# Reading a nanobody interface on small nuclear ribonucleoprotein E

The target is small nuclear ribonucleoprotein E from fungi, a member of the Sm protein family, whose rings form the core of the particles that splice RNA. The chain shown may be only one domain of it.

Target sequence: MSVIMAIARAEVKSPLNPSNMSGSAKVTKIMVQPINLIFRFLQQRSKVQIWLYEQTDIRIEGRIIGFDEFMSLVLDEAAEVTIKDGKRRELGRILLKGDNISLLRGE

The binder is a nanobody, numbered here simply by position along its chain.

Starting design: QVKLEESGGGSVQTGGSLRLTCAASGRTSSINLYGWFRQAPGKEREFVSGIMIRSGITGYADSVKGRFTISRDNAKNTVDLQMNSLKPEDTAIYYCAARSASIFPTDPEDYIYWGQGTQVTVSS

Predicted structure:
Amino acid sequence: MSVIMAIARAEVKSPLNPSNMSGSAKVTKIMVQPINLIFRFLQQRSKVQIWLYEQTDIRIEGRIIGFDEFMSLVLDEAAEVTIKDGKRRELGRILLKGDNISLLRGE
Amino acid sequence: QVKLEESGGGSVQTGGSLRLTCAASGRTSSINLYGWFRQAPGKEREFVSGIMIRSGITGYADSVKGRFTISRDNAKNTVDLQMNSLKPEDTAIYYCAARSASIFPTDPEDYIYWGQGTQVTVSS
Repeated sequence: MSVIMAIARAEVKSPLNPSNMSGSAKVTKIMVQPINLIFRFLQQRSKVQIWLYEQTDIRIEGRIIGFDEFMSLVLDEAAEVTIKDGKRRELGRILLKGDNISLLRGE
Repeated sequence: QVKLEESGGGSVQTGGSLRLTCAASGRTSSINLYGWFRQAPGKEREFVSGIMIRSGITGYADSVKGRFTISRDNAKNTVDLQMNSLKPEDTAIYYCAARSASIFPTDPEDYIYWGQGTQVTVSS
């Protein structure tokens, strides 16, 4: 079983008062700025570690050299690392689609 | 086929402000990303800021974050860089750049279209 956990978003209260037909007393959206973190790694050319949603026996390591609005990443010097024994398979430059990423961290 | 022209450069004292404008013309409908780069004497061209046209996602180099703001006007086909709290270290030629691909990189070699540059000089 994968120990990689999905990131949950917190929702703040639904509208409270039906006498206000414009619909909301207060809505607080979660201001998630993952782009800022990704961009910091991109600018610093930092090596990152990436865990995948559907494939828990490996992780991807590499340097972010670009990203898109769907959080897909272009990685350079990428490697597939087997979690059990740490074996590496070099991948070079790859595109990693954002919907496959469950966790991204710096080294 | 895409032409970029910078304007708004000049000389200013430390702490001052300047607003640069990049005007795009030609076949601009294919452009997805505009960026500002700068090159100080004796240094390599470096990323300053960029904006994805459709999503509005922006990025900033650490050295300018909080002081510079990039914005766009799709009706005028312009991208502006508001530069506040300028320092002598900001002295450089500033270039507008653009690319058609959807990936947001910071390496100058990944940008296809370039303006001629505009000089910004910040005196102490």

The site on the target mixes greasy and charged surface. Helical residues Ile35, Phe39, Leu42 and Gln43 lie on one part of it; strand residues Ile65, Gly66, Phe67, Asp68 and Val74 make up another; Arg45 and Glu69 sit in loops. In the starting model, the binder's framework residue Phe47 packs against Phe39. From the second binding loop, CDR2, Met52 covers Phe67, Asp68 and Glu69, while Ser55 and Ile57 rest on Glu69. From the third, CDR3, Ile103 meets Gly66, Phe67, Asp68 and Val74, Phe104 sits on Phe39 and Phe67, and Thr106 reaches Phe39 and Leu42.

Structures and binding changes alike are computed here; no experiment has confirmed them. Each trial alters the parent, meaning the best design so far.

## Trial 1: Ser102Gly

Binder residue Ser102, in CDR3, makes only light contact with the target's Phe67 and Asp68. What happens when its small polar side chain is removed altogether?

Prediction: the substitution is far less likely to bind, by the model, and the parent stays. No trustworthy placement emerges, so there are no new contacts to read. Such slight contacts do not explain so large a drop.

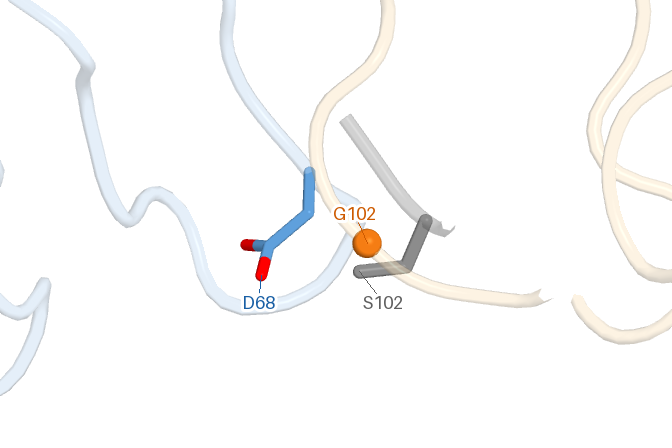
Close-up of Ser102Gly with target residue Asp68; the old side chain is gray, the new one orange and the target blue. These views use one predicted model apiece and draw its polar contacts as dashes; the discussion ignores those that don't recur across predictions.

## Trial 2: Gly59Asn

Gly59, in CDR2, lightly touches the target's Phe39. Can this position take a larger, polar side chain?

Prediction: by the model, the Asn version is much less likely to bind, and the parent is kept. The complex has no reliable pose. Perhaps a polar side chain is simply unwelcome beside the aromatic Phe39, where glycine offers none.

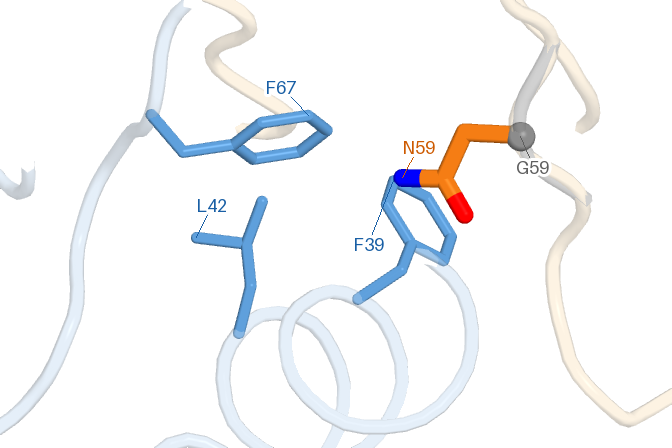
Close-up of Gly59Asn, laid onto the earlier design's pose, with target residues Phe39, Leu42 and Phe67.

## Trial 3: Met52Asn

Met52, also in CDR2, packs against the target's Phe67, Asp68 and Glu69. Does a polar amide serve as well as a long, greasy side chain?

Prediction: binding becomes far less likely, by the model, so Met52 remains in the parent. The new side chain cannot be placed with confidence. A likely reason is that Asn gives up hydrophobic surface that suits Phe67.

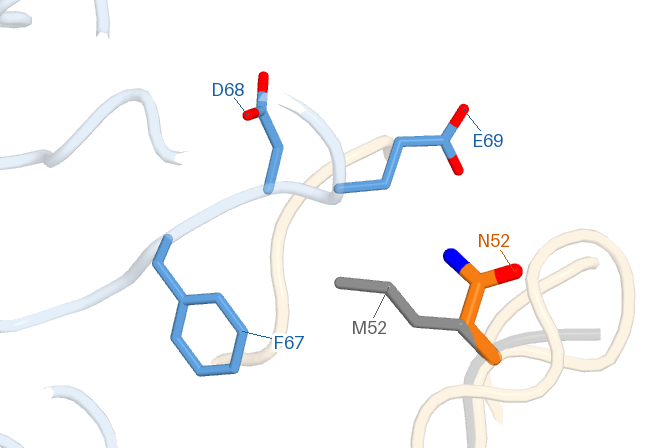
Close-up of Met52Asn, laid onto the earlier design's pose, with target residues Phe67, Asp68 and Glu69.

## Trial 4: Ser102Leu

Back at Ser102, with its faint contacts to the target's Phe67 and Asp68, the change now runs toward bulk. Does a greasy side chain find something to hold?

Prediction: this design, too, is far less likely to bind, by the model; the parent is unchanged. Again the model offers no dependable pose. Leu is larger and nonpolar, which may sit poorly near the charged Asp68, but the contacts cannot settle the matter.

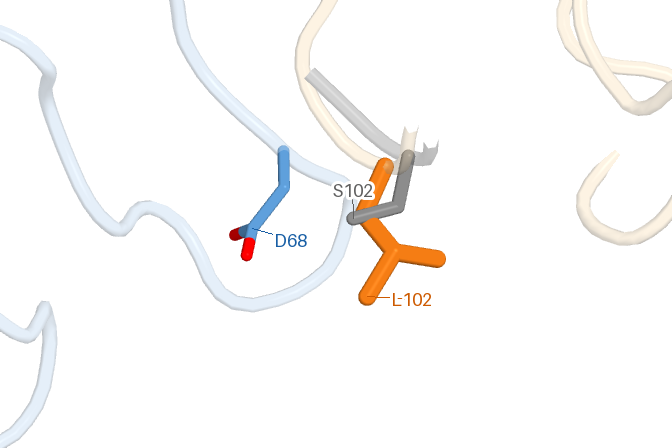
Close-up of Ser102Leu, laid onto the earlier design's pose, with target residue Asp68.

## Trial 5: Ser55Ile

Ser55, in CDR2, packs against the target's Glu69. Should a small polar residue beside an acid give way to a branched, greasy one?

Prediction: the Ile version is much less likely to bind, by the model, and Ser55 is retained. No pose is firm enough to show where Ile55 would go. The inference is that the added bulk is hard to accommodate here.

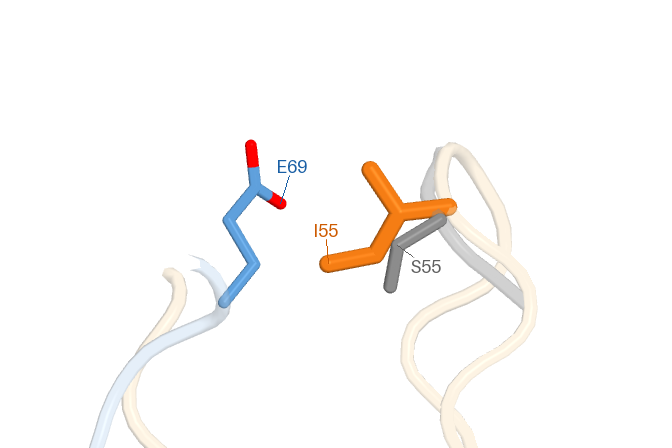
Close-up of Ser55Ile, laid onto the earlier design's pose, with target residue Glu69.

## Trial 6: Phe104Leu

Phe104, in CDR3, packs on the target's Phe39 and Phe67, and there is a backbone-to-backbone hydrogen bond with Phe67. Leu is still greasy, but it has no ring. Is greasiness enough?

Prediction: by the model, Leu104 makes binding far less likely, and the parent keeps its Phe. The predicted complex is too uncertain to give contacts. Losing an aromatic side chain that faces two aromatic ones is a plausible cause.

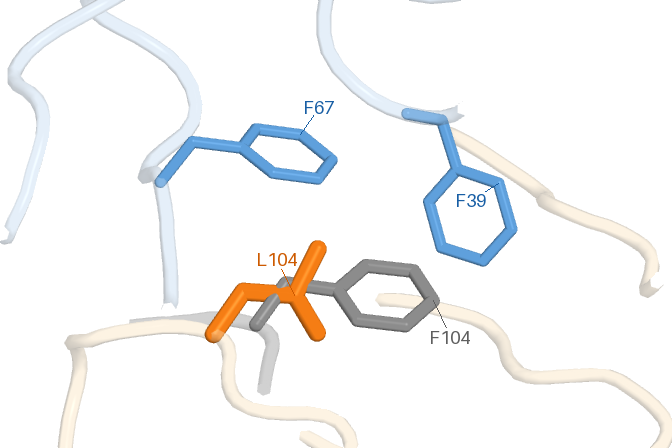
Close-up of Phe104Leu, laid onto the earlier design's pose, with target residues Phe39 and Phe67.

## Trial 7: Gly59Ser

Gly59 still lightly touches the target's Phe39. If Asn is a large step, is Ser a small enough one?

Prediction: no; the design is again far less likely to bind, by the model, and the parent holds. There is no confident placement here either. Ser and Asn both add a polar side chain where glycine has none, so the same tentative explanation covers both.

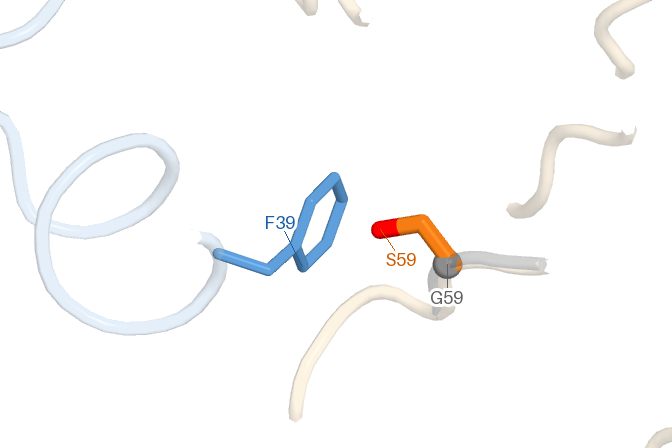
Close-up of Gly59Ser, laid onto the earlier design's pose, with target residue Phe39.

## Trial 8: Asn32Lys

Asn32, in CDR1, has no steady contact with the target. Can a positive charge matter at a position that touches nothing?

Prediction: the Lys version is more likely to bind, by the model, and Asn32Lys joins the parent. Lys32 itself still has no steady contact. Elsewhere, the binder's Arg54 now forms a salt bridge with the target's Glu69. That pairing of opposite charges may help, though how Lys32 would bring it about is not apparent.

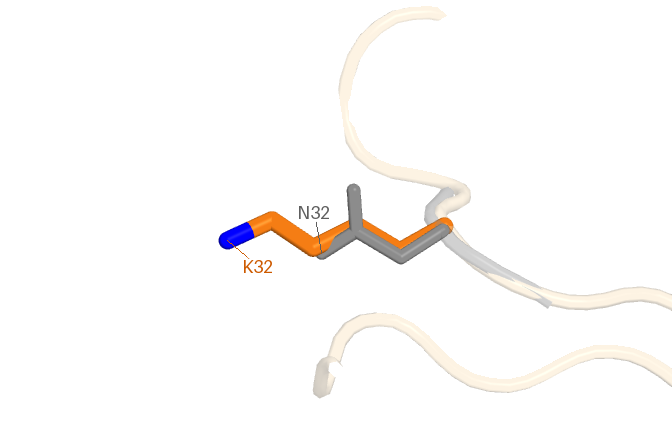
Close-up of Asn32Lys, with the old binder laid onto the new pose; no target residue is close enough to be drawn.

## Trial 9: Ile103Tyr

The parent now carries Lys32. Its Ile103, in CDR3, packs on the target's Gly66, Phe67, Asp68 and Val74. Would a larger aromatic residue do more with this patch?

Prediction: the substitution is far less likely to bind, by the model, and Ile103 stays. The interface cannot be modelled with confidence. Tyr is bulkier than Ile and carries a polar hydroxyl, either of which may suit this mostly nonpolar patch less well.

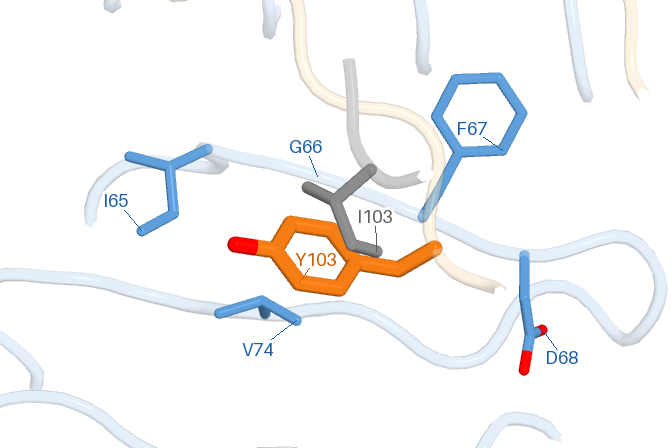
Close-up of Ile103Tyr with target residues Ile65, Gly66, Phe67, Asp68 and Val74.

## Trial 10: Pro105Val

Pro105, in CDR3, just reaches the target's Ile65 and Gly66. What changes when a rigid proline becomes another modest nonpolar residue?

Prediction: binding is more likely with Val105, by the model, so the parent now holds Lys32 and Val105. The light contact with Ile65 and Gly66 persists. Away from the edit, the backbone of the binder's Tyr60 gains a hydrogen bond to Gln43, while Met52 loses its packing on Phe67, Asp68 and Glu69. The new hydrogen bond may contribute, but with a gain and a loss together the contacts give no clean account.

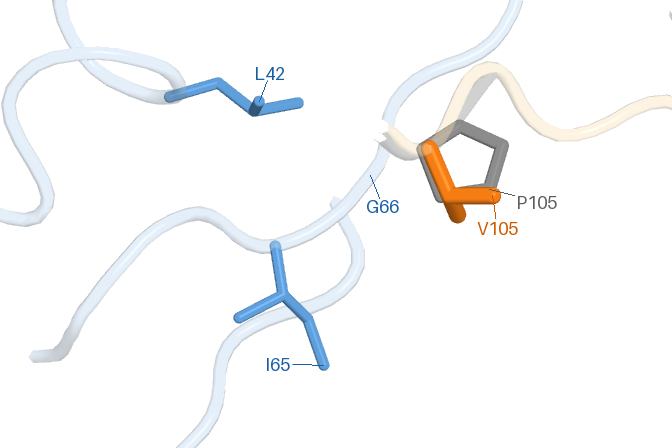
Close-up of Pro105Val with target residues Leu42, Ile65 and Gly66.

## Trial 11: Ser55Tyr

Ser55 of the parent packs on the target's Glu69. Could a long aromatic side chain with a hydroxyl reach further?

Prediction: it is less likely to bind, by the model, though the drop is not among the largest; the parent stands. Tyr55 does reach further, packing on Pro15 as well as Glu69. Met52 also packs on Glu69 again, and Ser102 gains a hydrogen bond to it. More contacts, then, do not mean a better prediction. As with Ile55, extra size at this position is the likely difficulty.

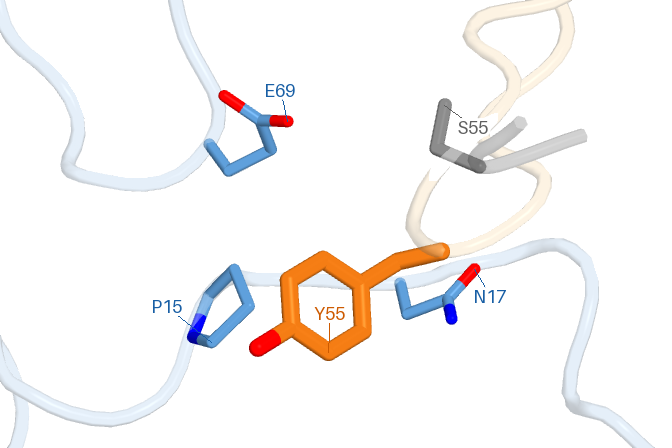
Close-up of Ser55Tyr with target residues Pro15, Asn17 and Glu69.

## Trial 12: Ile103Tyr

The same substitution returns on a parent with Lys32 and Val105, where Ile103 packs on the target's Gly66 and Phe67. Does the new background change the answer?

Prediction: Tyr103 is still less likely to bind, by the model, if less dramatically than before, and Ile103 is kept. This time there is a pose to read: Tyr103 packs on Phe67, Asp68, Val74 and Leu95, but no longer on Gly66. The broader reach does not pay, perhaps because Tyr is too large or too polar for this spot.

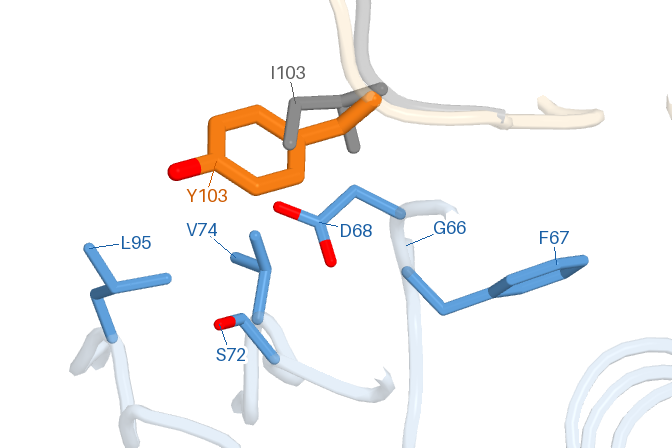
Close-up of Ile103Tyr with target residues Gly66, Phe67, Asp68, Ser72, Val74 and Leu95.

## Trial 13: Phe104Leu

Phe104 likewise gets a second look on the newer parent, where it packs on the target's Phe39 and Phe67 and keeps the backbone hydrogen bond with Phe67. Can Leu manage now?

Prediction: the design is far less likely to bind, by the model, and Phe104 remains. Yet Leu104 keeps every listed contact, and Met52 regains its packing on Phe67, Asp68 and Glu69. The contact list therefore misses the cause; the lost ring and its bulk are the reasonable suspects.

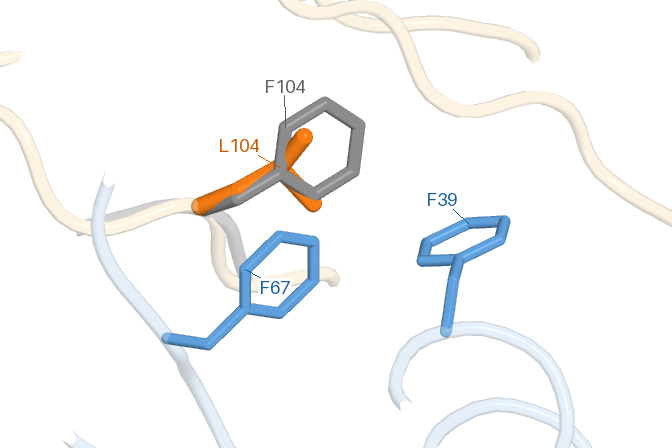
Close-up of Phe104Leu with target residues Phe39 and Phe67.

## Trial 14: Thr106Ile

Thr106, in CDR3, packs on the target's Leu42. Does this position prefer a hydroxyl or more greasy surface?

Prediction: Ile106 is more likely to bind, by the model, and it joins Lys32 and Val105 in the parent. The new side chain packs on Leu42 and Gln43. In addition, the binder's Lys65 no longer sits close to the like-charged Arg40 of the target. Greater nonpolar surface beside Leu42 probably helps, and the eased repulsion may too.

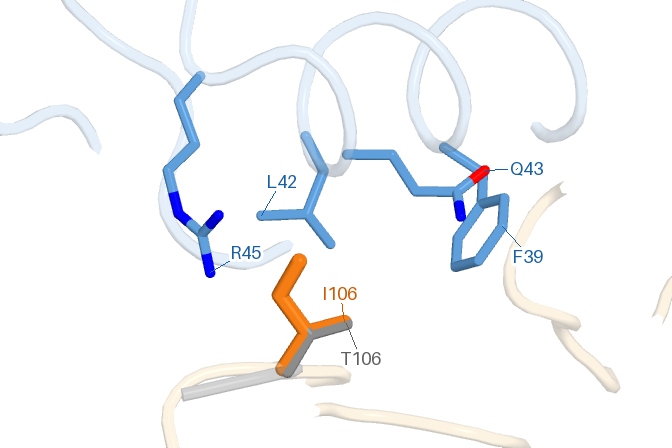
Close-up of Thr106Ile with target residues Phe39, Leu42, Gln43 and Arg45.

## Trial 15: Ser102Gly

On this parent, Ser102 grazes the target's Phe67, Asp68 and Glu69. Does removing its side chain matter here as it does on the starting design?

Prediction: the two versions are about equally likely to bind, by the model, and the parent is left as it is. Gly102 grazes the same three residues, which fits a side chain that contributes little. Why the starting design is so much more sensitive remains unexplained.

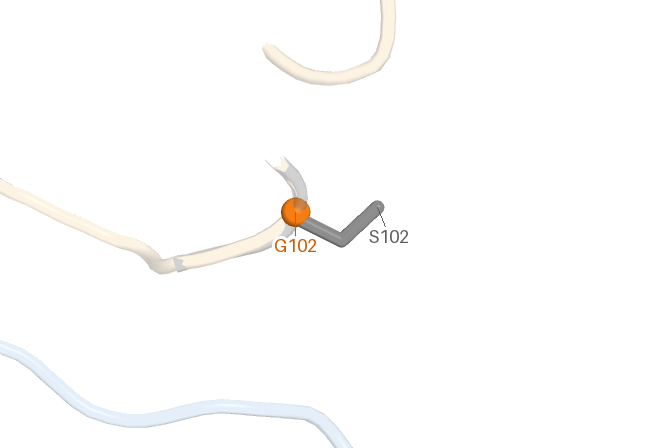
Close-up of Ser102Gly; no target residue is close enough to be drawn.

## Trial 16: Ser30Ala

Ser30, in CDR1, has no steady contact with the target. Does losing its hydroxyl register at all?

Prediction: there is essentially no change in how likely the design is to bind, by the model, and Ser30 stays. Ala30 has no steady contact either, so a neutral result is unsurprising.

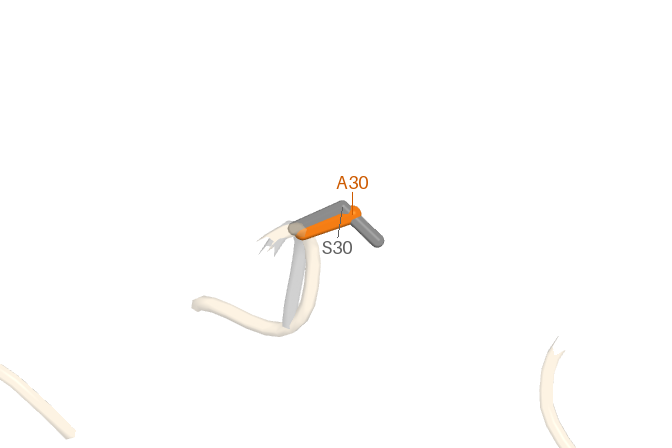
Close-up of Ser30Ala, with the old binder laid onto the new pose; no target residue is close enough to be drawn.

## The design that remains

The best design combines Asn32Lys, Pro105Val and Thr106Ile. By the model, it is far more likely to bind than the starting design, with moderate confidence in its interface.

Final design: QVKLEESGGGSVQTGGSLRLTCAASGRTSSIKLYGWFRQAPGKEREFVSGIMIRSGITGYADSVKGRFTISRDNAKNTVDLQMNSLKPEDTAIYYCAARSASIFVIDPEDYIYWGQGTQVTVSS

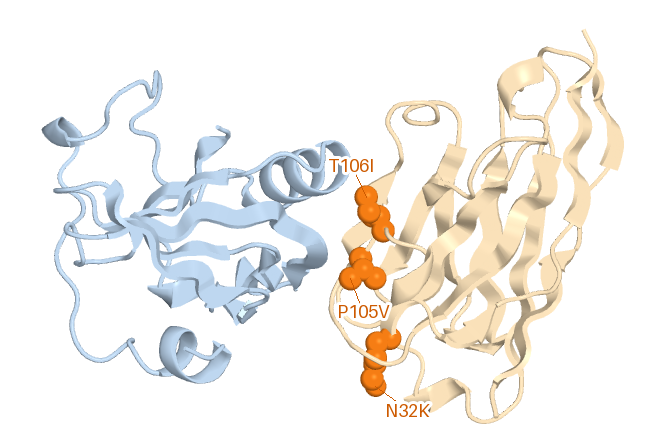
The whole final complex, with the target pale blue, the binder pale orange and the side chains that differ from the start as orange spheres.

## What this target wants from a binder

The predictions favor a greasy CDR3 core. Position 104 wants an aromatic Phe against the target's Phe39 and Phe67; Leu fails on two parents, even when its contacts look intact. Position 103 favors the compact, aliphatic Ile near Gly66 and Phe67 over Tyr. Position 106 favors Ile over Thr beside Leu42 and Gln43, and position 105 favors Val over Pro, though shifts elsewhere cloud the reason.

In CDR2, the predictions favor keeping position 55 small beside Glu69 and leaving position 59 as glycine near Phe39. Met52 is preferred to Asn on the starting design, but its packing is absent from the final one, so its role is less certain. Phe47 and Ile57 pack on Phe39 and Glu69 throughout the final interface, yet neither is tested.

Charge calls for more caution. Lys32 is favored without touching the target, and the Arg54 salt bridge that accompanies it is not among the final design's main contacts. Position 102 depends on its background, while position 30 seems indifferent to losing its hydroxyl.

What to avoid, then, is bulk at positions 55 and 59, polar replacements for greasy contacts, and the assumption that more contacts mean better binding.